Student: The target is the Bacteroidales lipopolysaccharide core heptosyltransferase RfaQ: MLNFTSLYGDSKGNLEAVQHIVGQKGTQKWIGIAPFAKHKGKIYPLELQEKVVAHFAANPEVRVFLFGGGKEEENCFAEWVNKYPAVVSLAGKLNMSTELALMSHLDVMLSMDSANMHLASLVNIPVVSVWGATHPYAGFMGWKQLPTNAIQLDMPCRPCSVFGQKPCYRGDYACLNDIKPEKVISRIEGLVG

The starting design is a 63-residue minibinder: MNRILKVLLDAWDKGADPEDPEFRKRFARTALELLTYEERKTAYAVMFDFDEEEMEELEREVQ

Modelled complex:
Amino acid sequence: MLNFTSLYGDSKGNLEAVQHIVGQKGTQKWIGIAPFAKHKGKIYPLELQEKVVAHFAANPEVRVFLFGGGKEEENCFAEWVNKYPAVVSLAGKLNMSTELALMSHLDVMLSMDSANMHLASLVNIPVVSVWGATHPYAGFMGWKQLPTNAIQLDMPCRPCSVFGQKPCYRGDYACLNDIKPEKVISRIEGLVG
Amino acid sequence: MNRILKVLLDAWDKGADPEDPEFRKRFARTALELLTYEERKTAYAVMFDFDEEEMEELEREVQ
Repeated sequence: MLNFTSLYGDSKGNLEAVQHIVGQKGTQKWIGIAPFAKHKGKIYPLELQEKVVAHFAANPEVRVFLFGGGKEEENCFAEWVNKYPAVVSLAGKLNMSTELALMSHLDVMLSMDSANMHLASLVNIPVVSVWGATHPYAGFMGWKQLPTNAIQLDMPCRPCSVFGQKPCYRGDYACLNDIKPEKVISRIEGLVG
Repeated sequence: MNRILKVLLDAWDKGADPEDPEFRKRFARTALELLTYEERKTAYAVMFDFDEEEMEELEREVQ
């Protein structure tokens, strides 16, 4: 296993090492997507996230990397990879040091209110975060992320829980379901240029 | 490199085991020494997937 400090370096991972493993970046934009969080109230519905994935997978100037772990997440990513040839699942494939190095070279990360938001923030990349039952001000934003990168709806029921673990009182999870995939796509495109 | 990432990288290089109670205590002591409260929230979220309550509980064990 490569040493974390030596592979990552002073501020970014070793790009040549990363490209040896995942392929050359060239002129492509690299977009990371971490679709999962600990609780349902923090997870932008996967069918809506799939629309975001499909949009970027159709663009040959973009490469999409899926970040996650565990069996359920791997199954979801396998289905998406089958549907969208440009998409790369990282679940179960890289050691953490290599994954961190890759993350540091992403142009943007799309994340939930989860550990991946915080890790991506620490490696100094823009994170577009999606917020449902929790709130950036009641919880906390990724380290040094711009507030305008948080996607959320103004709703009277938000925030309704500290950790997103409570069932939706309304029953419909409108705070997540009503976030249009087009809004997420537009925010990402604004960051990658 | 920010202080949070330096603490995390050092822990990982030394074989961090997030499920090991002794590692958890050592990490908490290091974080309390080197990081502010807000920085520790991020460090615990990354290393342990801990929320603020879980962080505070562990920190009480080592103080």

Where do they meet?

Tutor: The binder's first helix lies against target Phe4, Tyr8, Met96 and Leu122, and its third against target His118, Leu119, Leu122, Phe140 and Trp143. A binder loop reaches target Phe163. All structures and mutation effects here are computed predictions, not measurements.

Student: What would you expect L8A/A45V to do to binding?

Tutor: Probably weaken it greatly. Binder Leu8 only grazes target Leu122, Ala45 rests against target His118, and the variant has no reliable pose. Shrinking one may leave a cavity, or enlarging the other may crowd the interface; the effects cannot be separated.

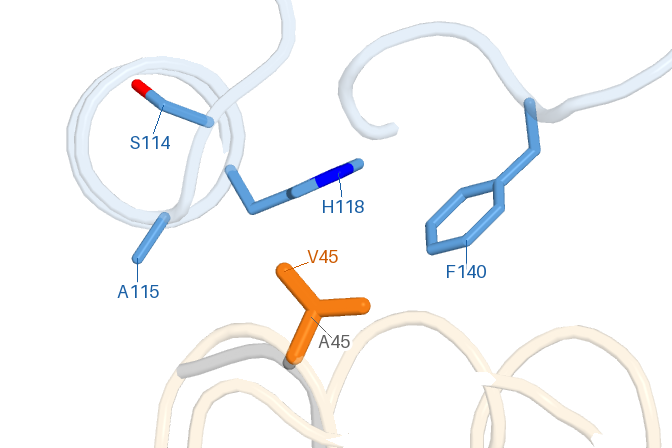
A45V, overlaid on the earlier pose near target His118 and Phe140, with the old side chain gray, the new orange and target residues blue. The close-ups each come from a single predicted structure, whose polar contacts are dashed; the text goes by what most predictions agree on, which may be fewer bonds.

Student: With L5F, is binding tightened or loosened?

Tutor: Much loosened, by the look of the prediction. Leu5, in the binder's first helix, packs against target Tyr8. With phenylalanine no convincing pose emerges, perhaps because the rigid ring does not fit.

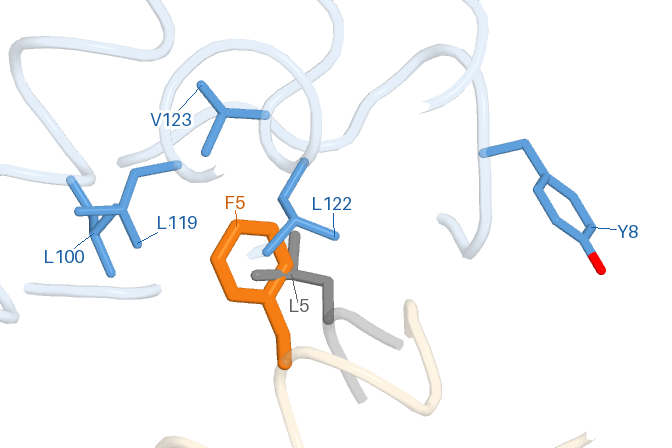
L5F with target Tyr8, Leu100 and Leu122.

Student: Is E61A expected to increase affinity?

Tutor: No, a decrease is expected. Neither side chain at this spot in the binder's fourth helix keeps a contact with the target, so contacts don't explain it.

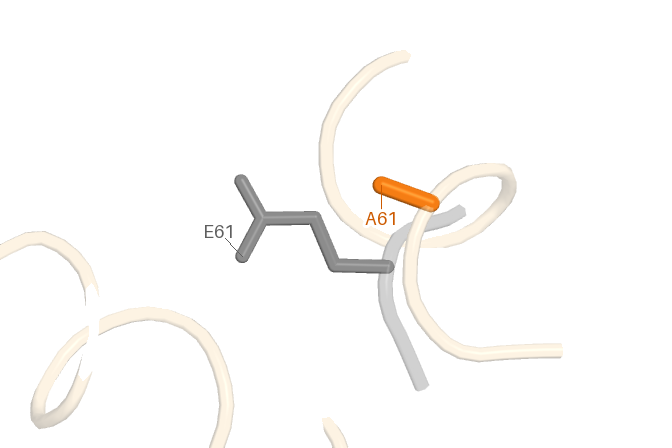
E61A, with no target residue near enough to draw.

Student: Does the L5G variant bind less or more avidly than the best design so far?

Tutor: Far less avidly, as modelled, with no dependable pose. Glycine removes the side chain that meets target Tyr8 and tends to destabilize helices. Taken with L5F, this suggests the position needs something about leucine's size and shape.

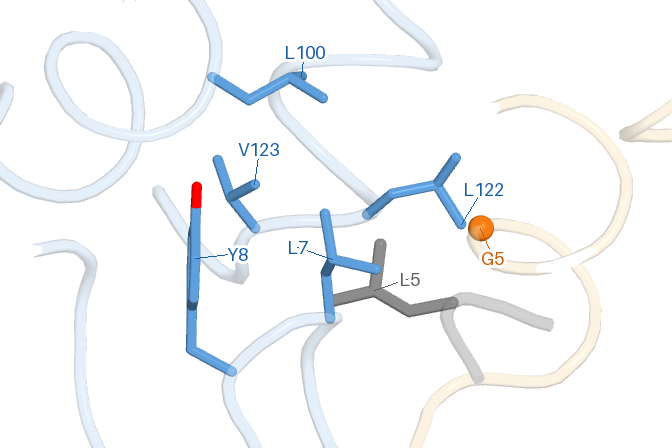
L5G with target Tyr8, Leu100 and Leu122.

Student: Would D51R give me a better binder?

Tutor: Yes, a better one is predicted, and it becomes the best design so far. Asp51, in a binder loop, packs against target Phe163. Arginine keeps that contact, adds target Val162 and forms a salt bridge with target Asp113, which plausibly outweighs the like charge of nearby target Lys42.

The pose also shifts. Binder Leu5 trades target Tyr8 for Leu100 and Leu122, and binder Asp13 loses its hydrogen bond to the backbone of target Phe4.

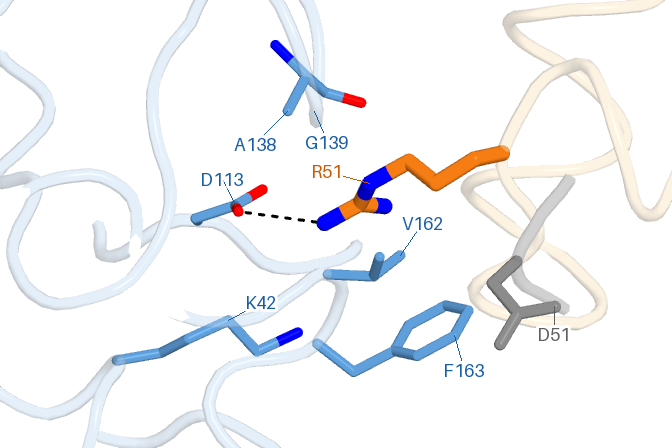
D51R with target Lys42, Asp113, Val162 and Phe163.

Student: What should D13E/T42I do to binding strength?

Tutor: Probably strengthen it, so both mutations are carried forward. Binder position 13 has no lasting target contact before or after. In the third helix, Thr42 packs against target Leu122, while isoleucine also reaches target His118, Phe140 and Trp143. A larger nonpolar side chain should suit those rings, though neither mutation is tested alone.

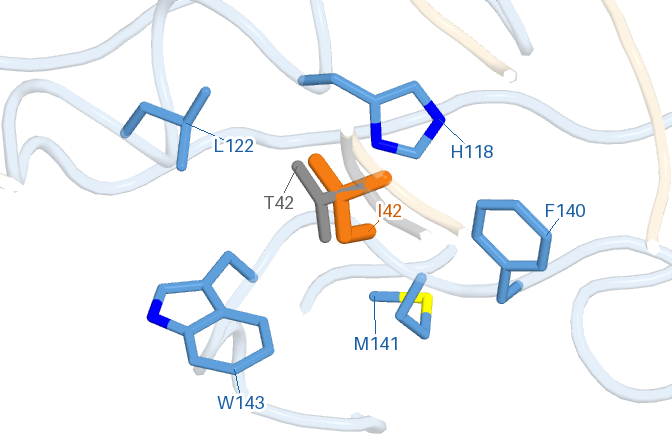
T42I with target His118, Leu122, Phe140 and Trp143.

Student: Does E13N tighten or loosen binding?

Tutor: Seemingly neither, in the prediction, so Glu13 stays. Neither residue holds on to the target from this first-helix position, which suggests its charge matters little.

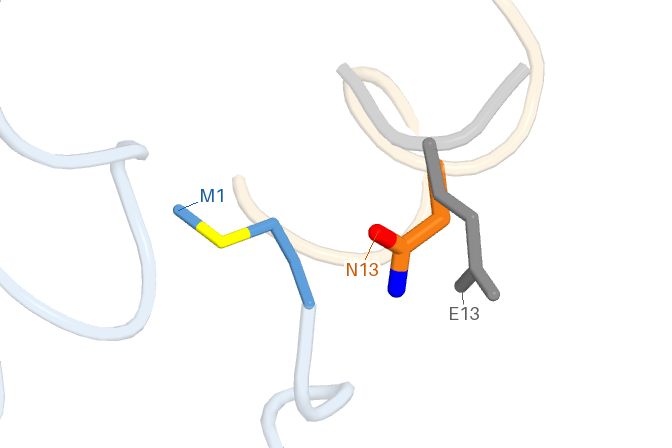
E13N with target Met1.

Student: Is V46T expected to raise affinity?

Tutor: No, a large drop is expected. Val46, in the binder's third helix, sits against target His118 and Leu119. Threonine keeps both and adds target Ala115, but burying its hydroxyl in a largely nonpolar spot is probably costly.

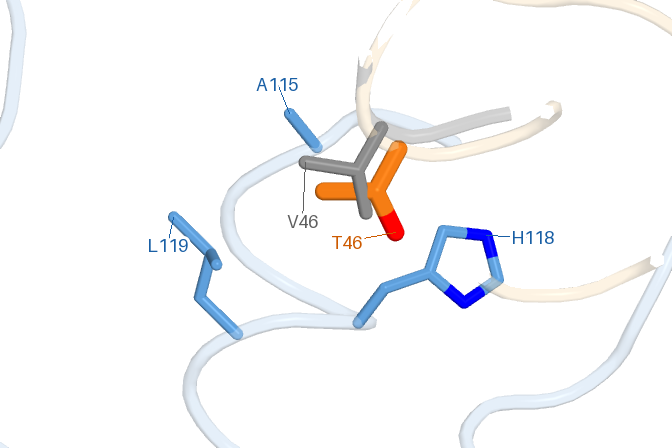
V46T with target Ala115, His118 and Leu119.

Student: Does V46L bind less or more avidly than the best design so far?

Tutor: Much less avidly, according to the prediction. Leucine touches the same target residues as threonine, while binder Ile42 loses target Phe140 and binder Glu54 loses target Phe163. The extra bulk may displace its neighbours, so the spot seems to need both valine's size and its nonpolar surface.

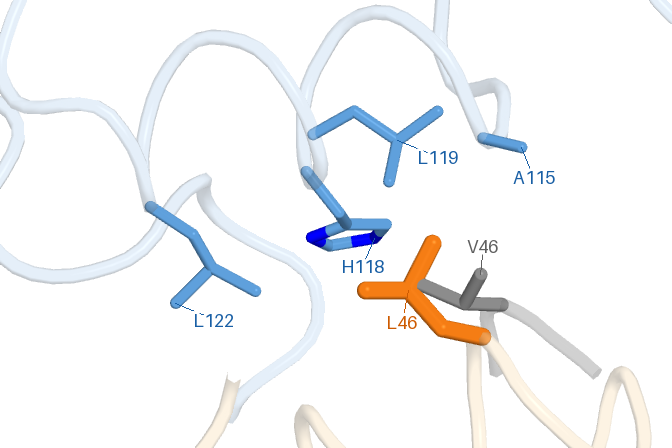
V46L with target Ala115, His118, Leu119 and Leu122.

Student: Would ordering R51Y get me a better binder?

Tutor: No, a far worse one is predicted. Tyrosine still packs against target Gly139, Val162 and Phe163, and adds Phe140. But the salt bridge to target Asp113 becomes a hydrogen bond, and arginine's hydrogen bond to the Val162 backbone disappears. As with the original aspartate, packing without positive charge seems to fall short.

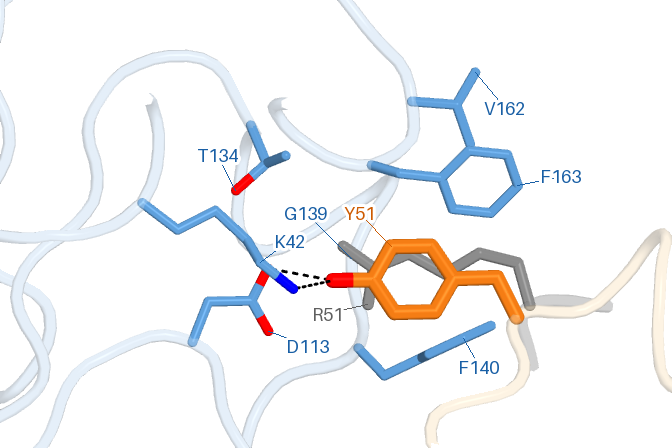
R51Y with target Asp113, Phe140, Val162 and Phe163.

Student: What would you expect from N2M?

Tutor: Probably weaker binding. Asn2, in the binder's opening loop, only brushes target Leu122 and Trp143. Methionine lies against target Phe4, Thr5 and Tyr8 instead, but binder Met1, Ile4 and Leu5 lose target Phe4, Trp143 and Leu100, respectively. That rearrangement may cost more than it gains.

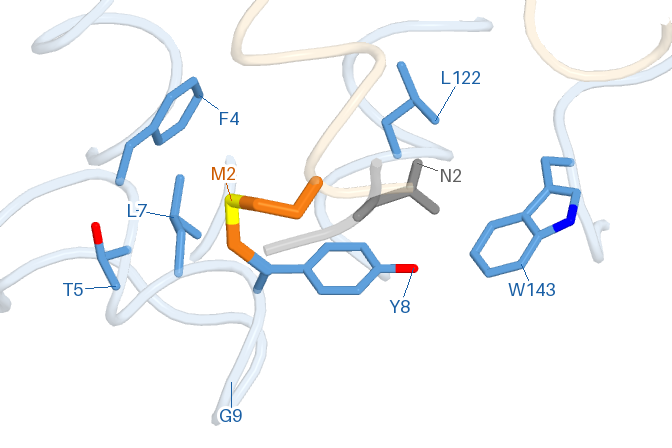
N2M with target Phe4, Thr5 and Tyr8.

Student: With M1W, is binding tighter or looser?

Tutor: Apparently neither, as computed, so Met1 stays. It packs against target Phe4, whereas tryptophan spreads over a patch including target Ser11, Leu100, Ala101 and Val123. Perhaps anchoring a flexible chain end costs as much as those contacts return.

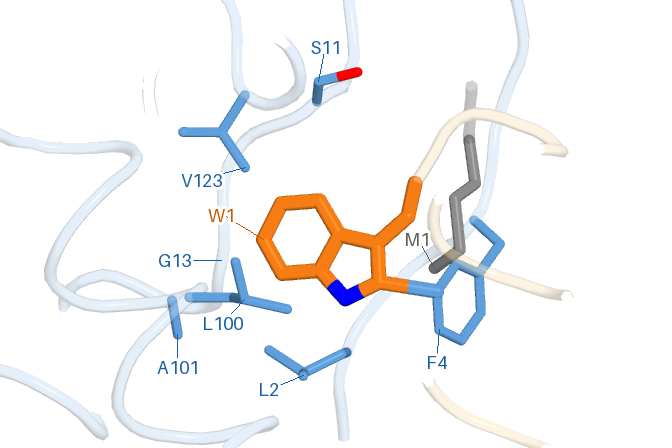
M1W with target Phe4, Ser11, Leu100 and Val123.

Student: Is E52Y expected to increase affinity?

Tutor: Yes, an increase is expected, making this the best design so far. Glu52, in the binder's fourth helix, has no persistent target contact. Tyrosine packs against target Ala138 and Phe140, a nonpolar surface suited to an aromatic ring. That seems to outweigh losses elsewhere, including binder Ile42's contact with Phe140.

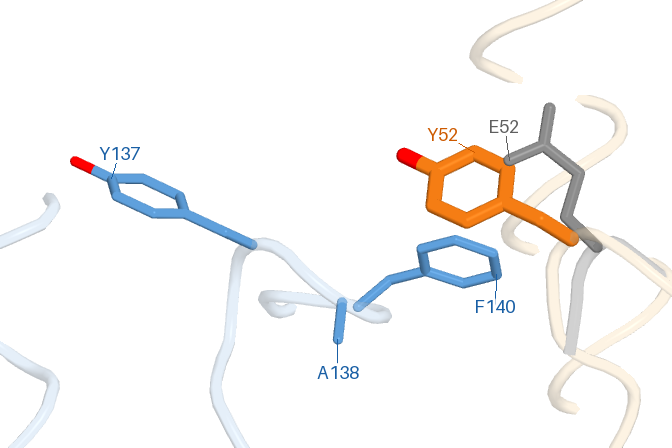
E52Y with target Tyr137, Ala138 and Phe140.

Student: Does K41R bind less or more avidly than that design?

Tutor: Less avidly, as modelled. Lys41, in the binder's third helix, lies against target Phe140. Arginine instead hydrogen-bonds to the backbone of target Ala138, and binder Ala45 loses Phe140 too. The new bond apparently does not repay the lost packing.

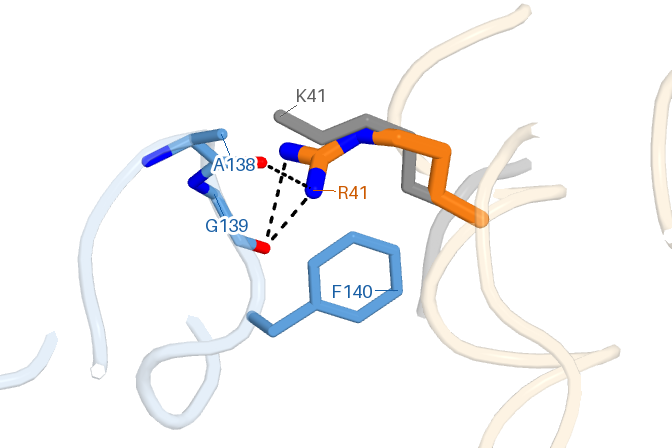
K41R with target Ala138, Gly139 and Phe140.

Student: Would K41W give me a better binder?

Tutor: No, a worse one is predicted. Tryptophan keeps target Phe140 and adds Gly139, but binder Met1 loses target Phe4 and Asp10, and binder Ile4 loses target Trp143. Both replacements are bulkier than lysine, whose slim, flexible chain may simply fit better.

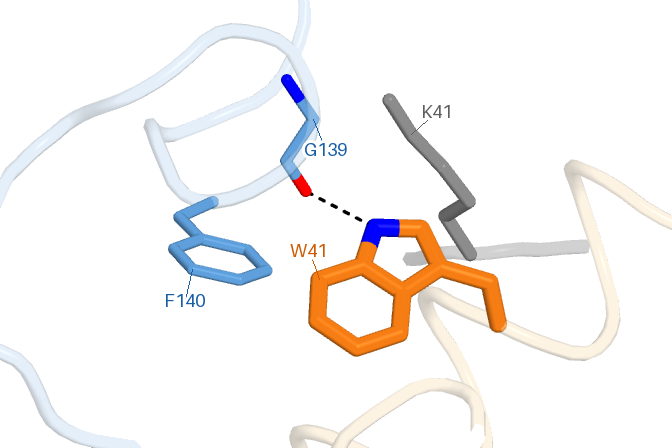
K41W with target Gly139 and Phe140.

Student: Which design is best overall?

Tutor: The one carrying D13E/T42I/D51R/E52Y. It is predicted to bind far better than the start, with a confidently modelled interface.

Its sequence is: MNRILKVLLDAWEKGADPEDPEFRKRFARTALELLTYEERKIAYAVMFDFRYEEMEELEREVQ

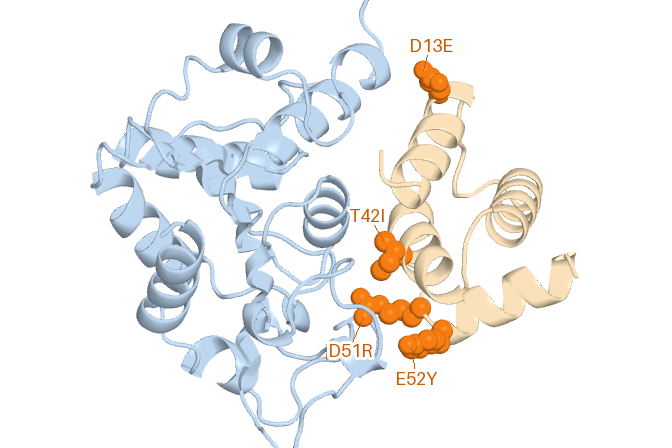
The final complex, with the target pale blue, the binder pale orange and side chains that differ from the start as orange spheres.

Student: So what does this target want from a binder?

Tutor: The predictions favor a nonpolar core with a salt bridge beside it. In the binder, that means Arg51 pairing with target Asp113 while packing against Val162 and Phe163, and aromatic Tyr52 and slender Lys41 against target Phe140. Small, nonpolar Val46 sits on target His118. Ile42, favored only together with Glu13, covers target His118, Leu122 and Trp143. Binder Ile4, Leu9 and Trp12 also pack against the target, though they are never varied.

The predictions argue against glycine or phenylalanine at binder position 5, a hydroxyl or extra bulk at 46, losing the positive charge at 51 and bulkier residues at 41. They also disfavor N2M, E61A and the L8A/A45V pair. Positions 1 and 13 look more tolerant, and extra contacts alone do not promise tighter predicted binding.